Biochemist: The target is a DUF4440 domain-containing protein, with this sequence: MAPTAQQAHAQAGHGQTITGWRLDRAQRKELLQQFPPRFKNVVADHVTLSAKVSAHAPLPDETVGEIVGRIDDGKGVEALVVSIAGTTDRPDGSTYHITWSLADGRRAVESNDVLRAGTWERFELPMPVQLLPAYLGR

The starting minibinder is: MMTLKQFPIQFDTIERFALAAKAAGNLKDEIRYTQQFVKLGKMYKEYKKANPVKKKSKVQKEFEKQLRITVKAALEDIKKWRAAGLISS

The predicted pose of the binder on its target:
């Protein structure tokens, strides 16, 4: 039985692997229309669960999440906030998100800093998203 | 902020998740997504009041025709679930 995101993070061990979820590719096309990217470099790829974990880290069992909000730092980082299993909180206390778009010179990892420093806007209606557990960065 | 062209995509997404929940026997999620569908219908109605168009396209007319049918069915399902005690008032 595949573990929850919380259990998978707790069991993950240490290494250089990243775990999480990729967006369903058919829905990604629709999501890009629903949430037009603000910056030139479209990412819209995945949600990170755990970084720097074992290559044998278990993958989470969740396959549906909700897009609940958006943040834009005004300086070239845009991300959508995601709820998984009823929470936007990753097990490490940071915020589940999809890096959506980036201006030239900005990096996807900076979304973590933007969410830590800023306040994201909650949407009136959450939008369900199909998530595919995956090893990321391979 | 939503635009007029984004609504059909959002309705389709929520309906697809509701149908998948129904097919899987996940009544809790089916009810939740059906309620979200109806709420989006109310948001669309309010959006149109705030953003009237002079002439509706053929695509918009067809979308709204189908939307009326689907919202009506969703409201009937919600009424049945509420009467059965599956949704609090």
């Amino acid at each position: 039985m595949a573990p929850t995101a919380q259990q998978a993070h707790a069991q993950a061990g240490h290494g250089q692997t990243i775990t999480g979820w990729r967006l369903d590719r058919a829905q990604r096309k629709e999501l890009l229309q629903q949430f037009p990217p603000r910056f030139k470099n479209v990412v819209a790829d995945h949600v990170t669960l755990s970084a720097k974990v074992s290559a044998h880290a278990p993958l989470p069992d969740e396959t549906v999440g909700e897009i609940v909000g958006r943040i834009d730092d005004g300086k070239g980082v845009e991300a959508l906030v995601v709820s998984i299993a009823g929470t936007t909180d990753r097990p490490d206390g940071s915020t589940y998100h999809i890096t959506w778009s980036l201006a030239d010179g900005r990096r996807a990892v900076e979304s973590n800093d933007v969410l830590r420093a800023g306040t994201w806007e909650r949407f009136e209606l959450p939008m369900p998203v199909q998530l595919l557990p995956a090893y990321l960065g391979r | 902020m939503m635009t007029l062209k984004q609504f059909p995509i959002q309705f389709d997404t929520i309906e697809r998740f509701a149908l998948a929940a129904k097919a899987a026997g996940n009544l809790k999620d089916e009810i939740r997504y059906t309620q979200q569908f109806v709420k989006l219908g109310k948001m669309y109605k309010e959006y149109k009041k705030a953003n009237p168009v002079k002439k509706k396209s053929k695509v918009q007319k067809e979308f709204e025709k189908q939307l009326r049918i689907t919202v009506k069915a969703a409201l009937e399902d919600i009424k049945k679930w509420r009467a059965a005690g599956l949704i609090s008032s």

All structures and binding effects here are predictions from computer models, not measurements.

What happens when the binder's Thr13 is swapped to Leu?

Structural biologist: Thr13, in the first helix, hydrogen-bonds to target Gln34 and rests against Met127. Predicted binding is much weaker with leucine. It touches target Gln27 and Met127 but loses the hydrogen bond, and may be too long for this site.

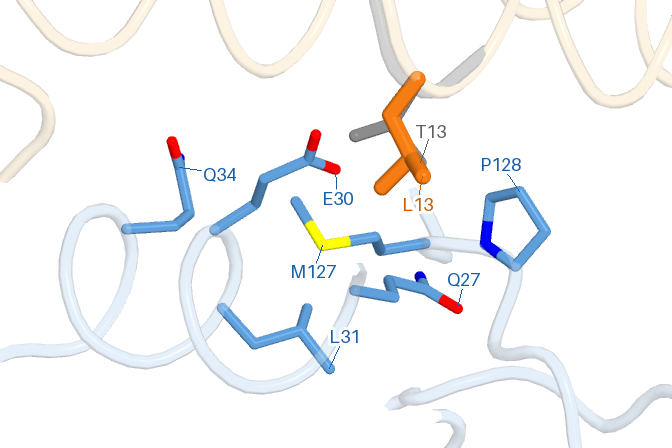
Thr13 to Leu, with the old side chain gray, the new one orange, and target residues including Gln27, Gln34 and Met127 blue. Only one of the repeated predictions is pictured each time, with dashes for its possible hydrogen bonds; a bond that most other predictions lack is treated as absent in the text.

Biochemist: What about Phe17 to Val with Leu40 to Ile?

Structural biologist: Phe17 nestles among target Gln27, Val64, Pro128, Val129 and Gln130, while Leu40, in the second helix, meets target Leu125. The calculation strongly disfavors this variant. Ile40 keeps its partner, but Val17 reaches only Pro128. Losing the ring's broad surface is the likelier cause, though neither swap is isolated.

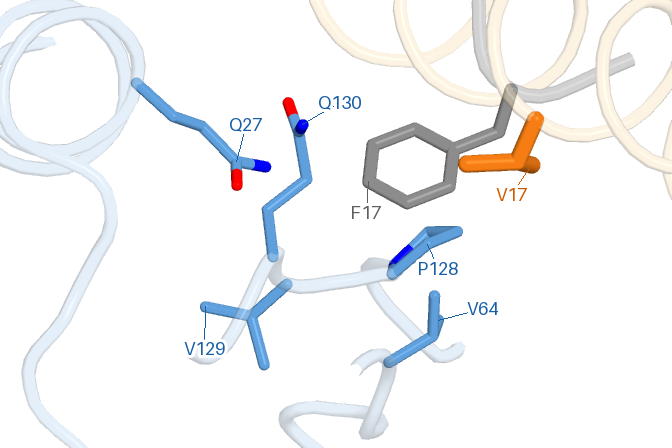
Phe17 to Val, among target Gln27, Val64, Pro128, Val129 and Gln130.

Biochemist: And Lys39 to Gln with Met43 to Gln?

Structural biologist: Both second-helix residues touch target Leu125. Lys39 also hydrogen-bonds to the backbone of target Glu124, a residue Met43 lies against. Predicted binding is weaker. Both glutamines retain Leu125, and Gln43 hydrogen-bonds to Glu124, but the backbone bond and some packing elsewhere disappear. A polar amide may be a poor substitute for methionine here.

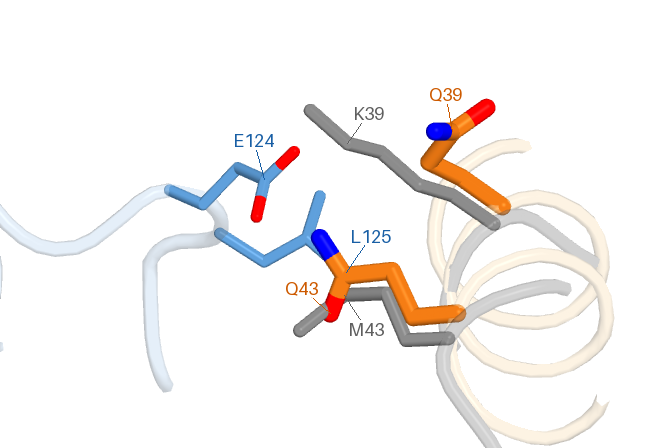
Lys39 to Gln and Met43 to Gln, beside target Glu124 and Leu125.

Biochemist: How does Arg16 to Gly with Tyr33 to Trp fare?

Structural biologist: Arg16 forms a salt bridge with target Glu30, and the binder's Tyr33 leans on target Pro128. The pair is computed to be unfavorable. Trp33 adds contact with target Glu66, while Gly16 has no lasting partner. The lost charge pair, or glycine's tendency to loosen helices, may outweigh the larger ring.

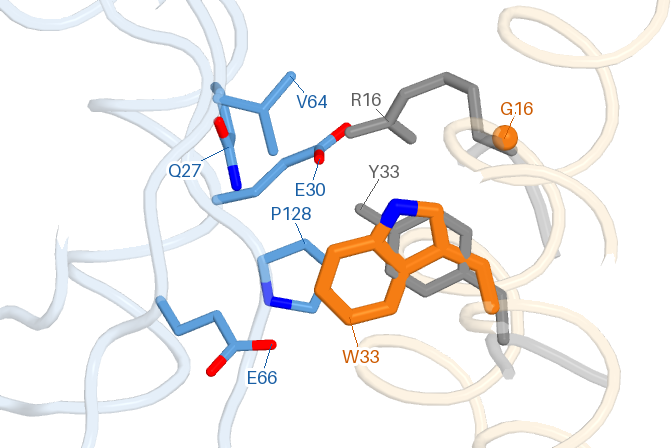
Arg16 to Gly and Tyr33 to Trp, with target Glu30, Glu66 and Pro128.

Biochemist: What about Gln6 to Asp with Arg16 to His?

Structural biologist: Gln6, in the first helix, hydrogen-bonds to the backbone of target Gln33 and Gln34, and Arg16 pairs with target Glu30. Predicted binding is far weaker. Asp6 only grazes its neighbors, and His16 makes no consistent contact. Both losses could matter: charged aspartate cannot donate a hydrogen bond, and histidine is short and mostly neutral.

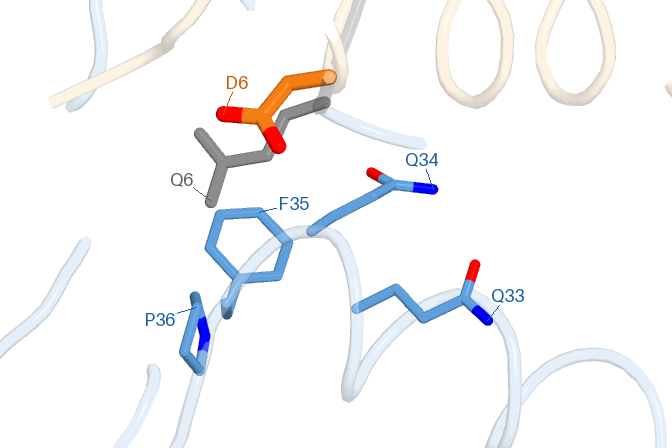
Gln6 to Asp, near target Gln33 and Gln34.

Biochemist: And Ile9 to Thr with Tyr33 to Val?

Structural biologist: Ile9 lies against Glu30, Gln33 and Gln34 on a target helix, and Tyr33 covers target Pro128. This variant is heavily disfavored by the calculation. It cannot be placed reliably on the target, so its contacts are unknown. Shrinking both side chains plausibly removes too much packing.

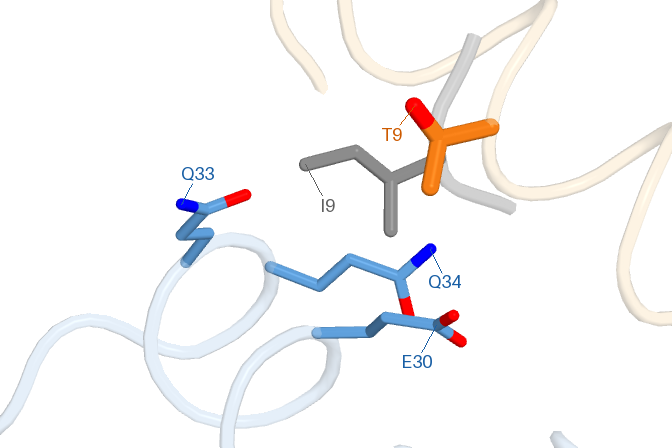
Ile9 to Thr, with target Glu30, Gln33 and Gln34.

Biochemist: What comes of Gln6 to Tyr with Arg16 to Ile?

Structural biologist: These again replace the hydrogen bonds to the target backbone and the bridge to its Glu30. Predicted binding weakens. Tyr6 settles against target Gln33, Gln34 and Pro36, while Ile16 finds no regular partner. The added packing apparently cannot repay the lost polar interactions.

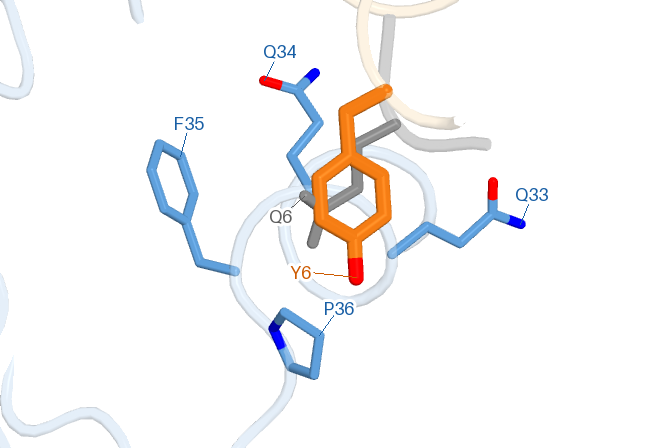
Gln6 to Tyr, beside target Gln33, Gln34 and Pro36.

Biochemist: How about Asp29 to Asn with Lys39 to Gln?

Structural biologist: Asp29, in the second helix, has no persistent target contact, while Lys39 engages the target's Glu124 backbone and Leu125. The calculation favors this variant, which becomes the working design. Asn29 brushes target Val64, Gln39 keeps only Leu125, and binder Glu46 now sits near the like-charged Glu124. These contacts don't explain the gain, though removing Asp29's charge might suit an acidic target surface.

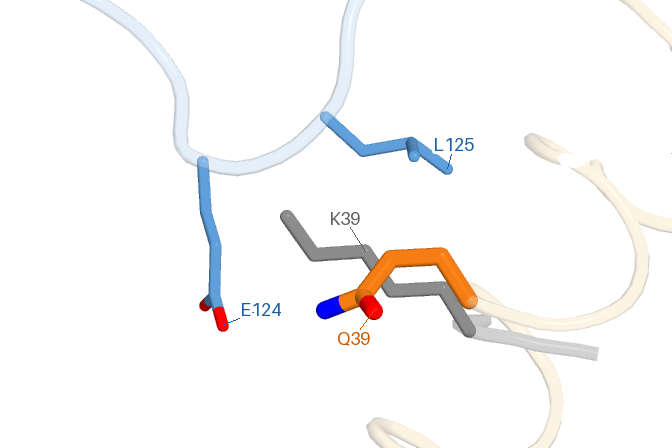
Lys39 to Gln, next to target Glu124 and Leu125.

Biochemist: What does Gln36 to Gly do?

Structural biologist: In the working design, binder Gln36 hydrogen-bonds to target Glu66 and touches Leu125. Predicted binding is stronger, and the swap is carried forward. Gly36 hardly reaches Leu125, but binder Ile14 now meets that residue and leaves target Pro128. Removing the side chain may let the surfaces settle together differently.

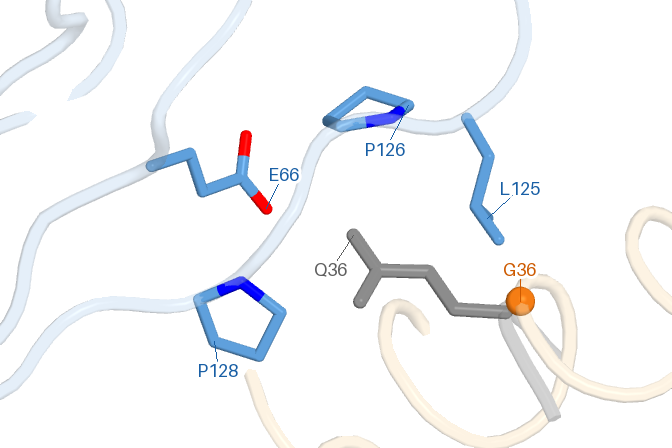
Gln36 to Gly, with target Glu66, Leu125 and Pro128.

Biochemist: And Arg16 to Met by itself?

Structural biologist: Arg16 still pairs with target Glu30. Its replacement is computed to be very unfavorable. Met16 holds no stable contact, and binder Thr13 loses its bond to target Gln34. Since methionine is long but neutral, this single swap suggests that arginine's charged tip is what matters.

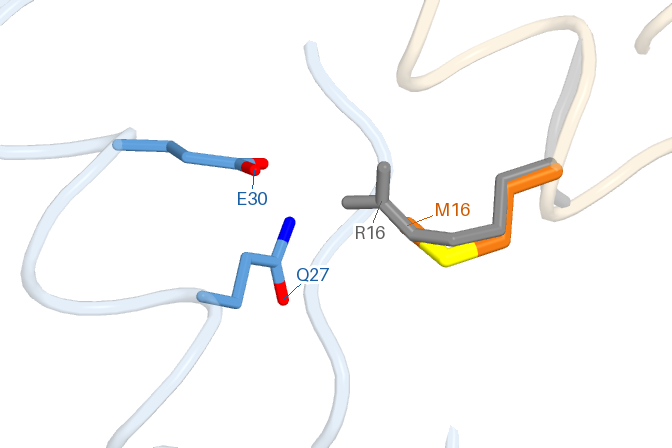
Arg16 to Met, near target Gln27 and Glu30.

Biochemist: What about Gln6 to His with Arg32 to His?

Structural biologist: Gln6 bonds to the backbone of target Gln34, and Arg32, in the second helix, makes a salt bridge with target Glu66. The combination is disfavored by the calculation. His6 bonds to the target's Gln33 backbone instead, and His32 hydrogen-bonds to Glu66. Giving up the charge pair may be costly, though contacts also shift elsewhere.

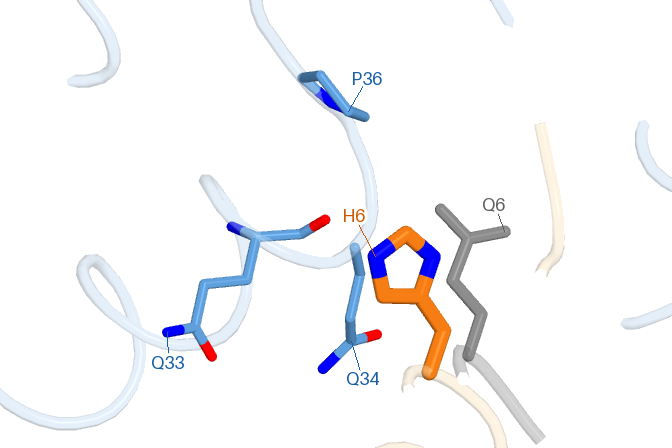
Gln6 to His, with target Gln33, Gln34 and Pro36.

Biochemist: How does Ile14 to Leu compare?

Structural biologist: Ile14, in the first helix, touches target Leu125. Predicted binding is essentially unchanged, so the working design keeps isoleucine. Leu14 meets target Met127 and Pro128 instead, probably trading one hydrophobic patch for a comparable one.

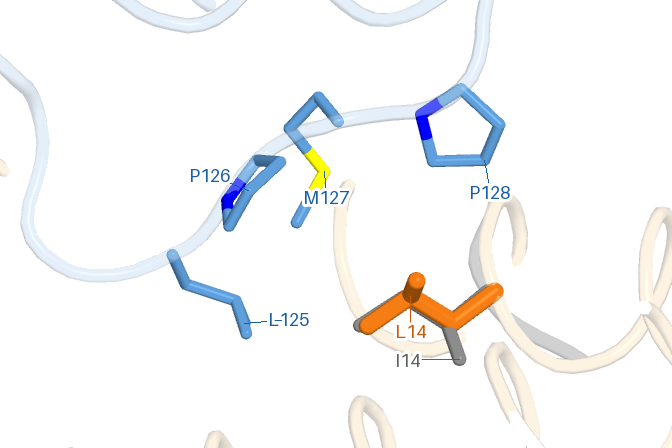
Ile14 to Leu, beside target Leu125, Met127 and Pro128.

Biochemist: And Arg16 to His with Met43 to Leu?

Structural biologist: Arg16 bridges to target Glu30, and Met43 lies along the target's loop at Glu124 and Leu125. Here predicted binding is weaker. Leu43 preserves both loop contacts, whereas His16 disengages, which again points to the salt bridge as the likely loss.

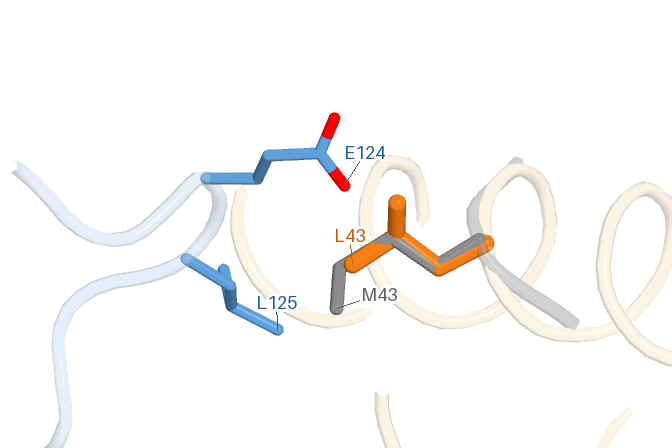
Met43 to Leu, alongside target Glu124 and Leu125.

Biochemist: What happens with Arg16 to Leu and Phe17 to Ile?

Structural biologist: These neighbors supply the bridge to target Glu30 and the ring between target Gln27, Val64 and the Pro128 strand. The variant is computed to be highly unfavorable. No trustworthy bound arrangement emerges, perhaps because both anchors go at once.

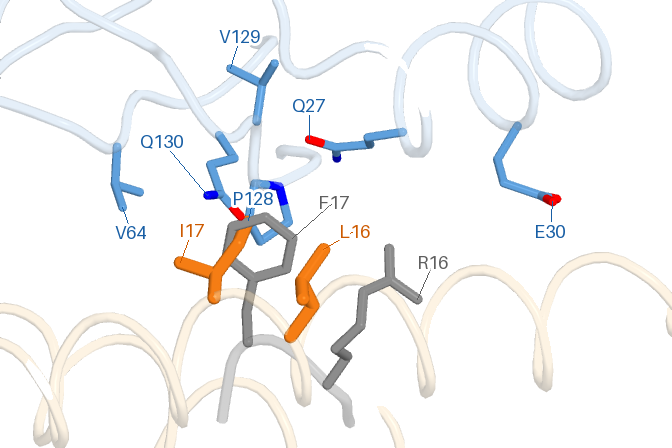
Arg16 to Leu and Phe17 to Ile, with target Glu30, Val64 and Pro128.

Biochemist: What about Thr13 to Glu?

Structural biologist: Thr13 now bonds to target Gln34 and touches Met127 and Pro128. Predicted binding is much weaker. Glu13 hydrogen-bonds to target Gln27 but sits close to Glu30, whose bridge to binder Arg16 disappears. Repulsion between the acids probably disrupts that pairing.

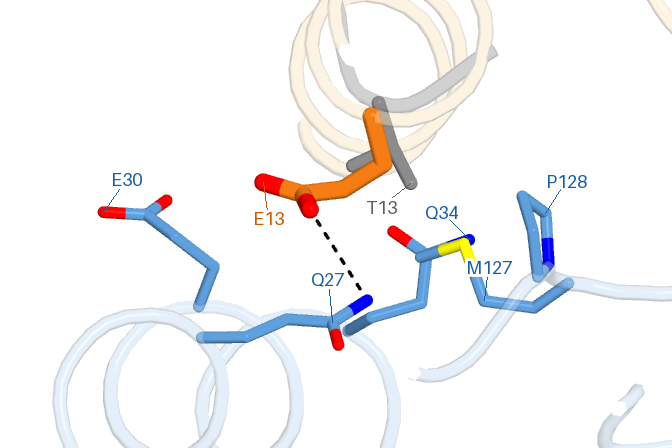
Thr13 to Glu, among target Gln27, Glu30, Gln34 and Met127.

Biochemist: And Pro8 to Ile with Thr13 to Val?

Structural biologist: Pro8, in the first helix, has no regular target partner, while Thr13 contacts target Gln34, Met127 and Pro128. The pair is computed to be favorable and joins the working design. Val13 fits against target Glu30, Met127 and Pro128, and Gln34 gains hydrogen bonds from binder Gln10 and the Gln6 backbone. Valine keeps threonine's compact, branched shape, unlike leucine or glutamate, and replacing proline may steady the helix. Either swap could be responsible.

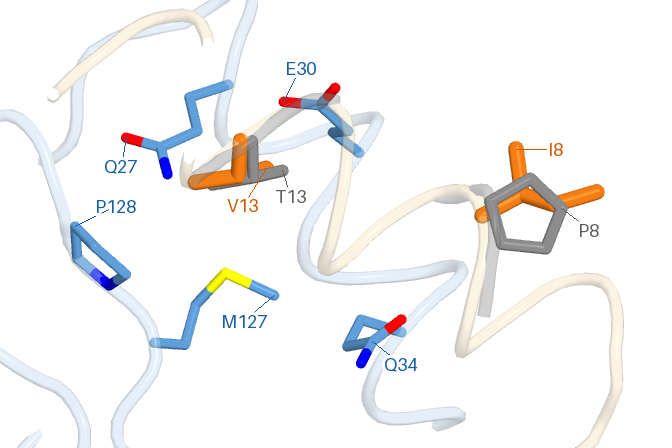
Pro8 to Ile and Thr13 to Val, with target Glu30, Gln34, Met127 and Pro128.

Biochemist: What does Gln39 to Val do?

Structural biologist: Gln39 rests on target Leu125. The calculation shows no clear preference, so glutamine stays. Val39 touches the same leucine, suggesting that this contact doesn't need an amide.

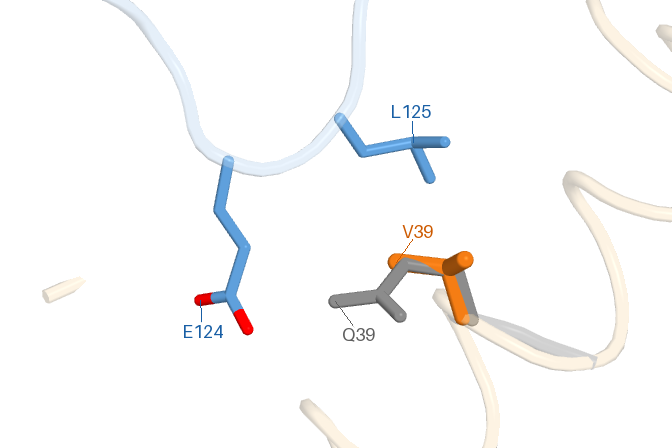
Gln39 to Val, near target Glu124 and Leu125.

Biochemist: How about Phe17 to Arg with Arg32 to Glu?

Structural biologist: Phe17 occupies the patch around target Val64 and Pro128, and Arg32 pairs with target Glu66. The variant is strongly disfavored by the calculation. Its placement is too uncertain to read contacts from, but a charge in a largely nonpolar site and an acid facing Glu66 could both hurt.

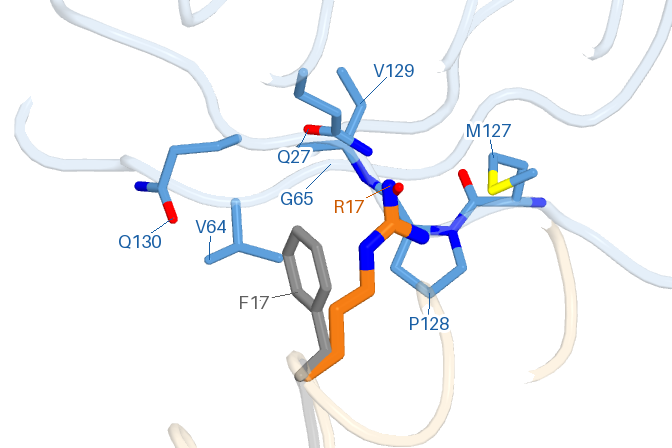
Phe17 to Arg, overlaid on the working design's pose, with target Gln27, Val64, Pro128 and Val129.

Biochemist: Which design comes out best overall?

Structural biologist: The one carrying Pro8 to Ile, Thr13 to Val, Asp29 to Asn, Gln36 to Gly and Lys39 to Gln. Its predicted binding is far stronger than the starting design's, and its interface is modelled with confidence.

Its sequence is: MMTLKQFIIQFDVIERFALAAKAAGNLKNEIRYTQGFVQLGKMYKEYKKANPVKKKSKVQKEFEKQLRITVKAALEDIKKWRAAGLISS

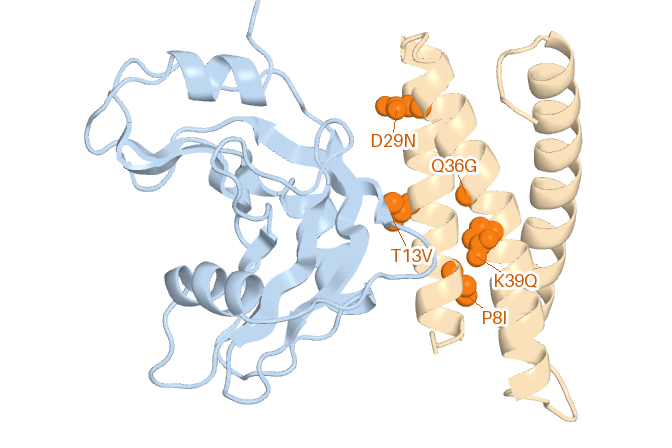
The final complex, with the target pale blue, the binder pale orange, and side chains that differ from the start as orange spheres.

Biochemist: So what does this target want from a binder?

Structural biologist: On the binder's first helix, the predictions favor arginine at 16 for target Glu30, and phenylalanine at 17 for the patch around target Val64 and Pro128. Binder position 13 suits a small, branched, uncharged residue. The binder's Gln6 and Gln10 supply hydrogen bonds around target Gln34, with its Ile9 packing alongside.

On the second helix, they favor arginine at 32 for target Glu66, Tyr33 against target Pro128, and glycine over glutamine at 36. The binder's nonpolar Leu40 and Met43 cover target Leu125. Support for binder positions 6, 9, 17, 32, 33, 40 and 43 comes from paired swaps, and for 10 from contacts alone, so those preferences are less certain. Leucine at 14 and valine at 39 are tolerated.

The predictions argue against giving up either salt bridge, replacing the ring at 17, shrinking 9 and 33 together, or putting a longer or acidic side chain at 13.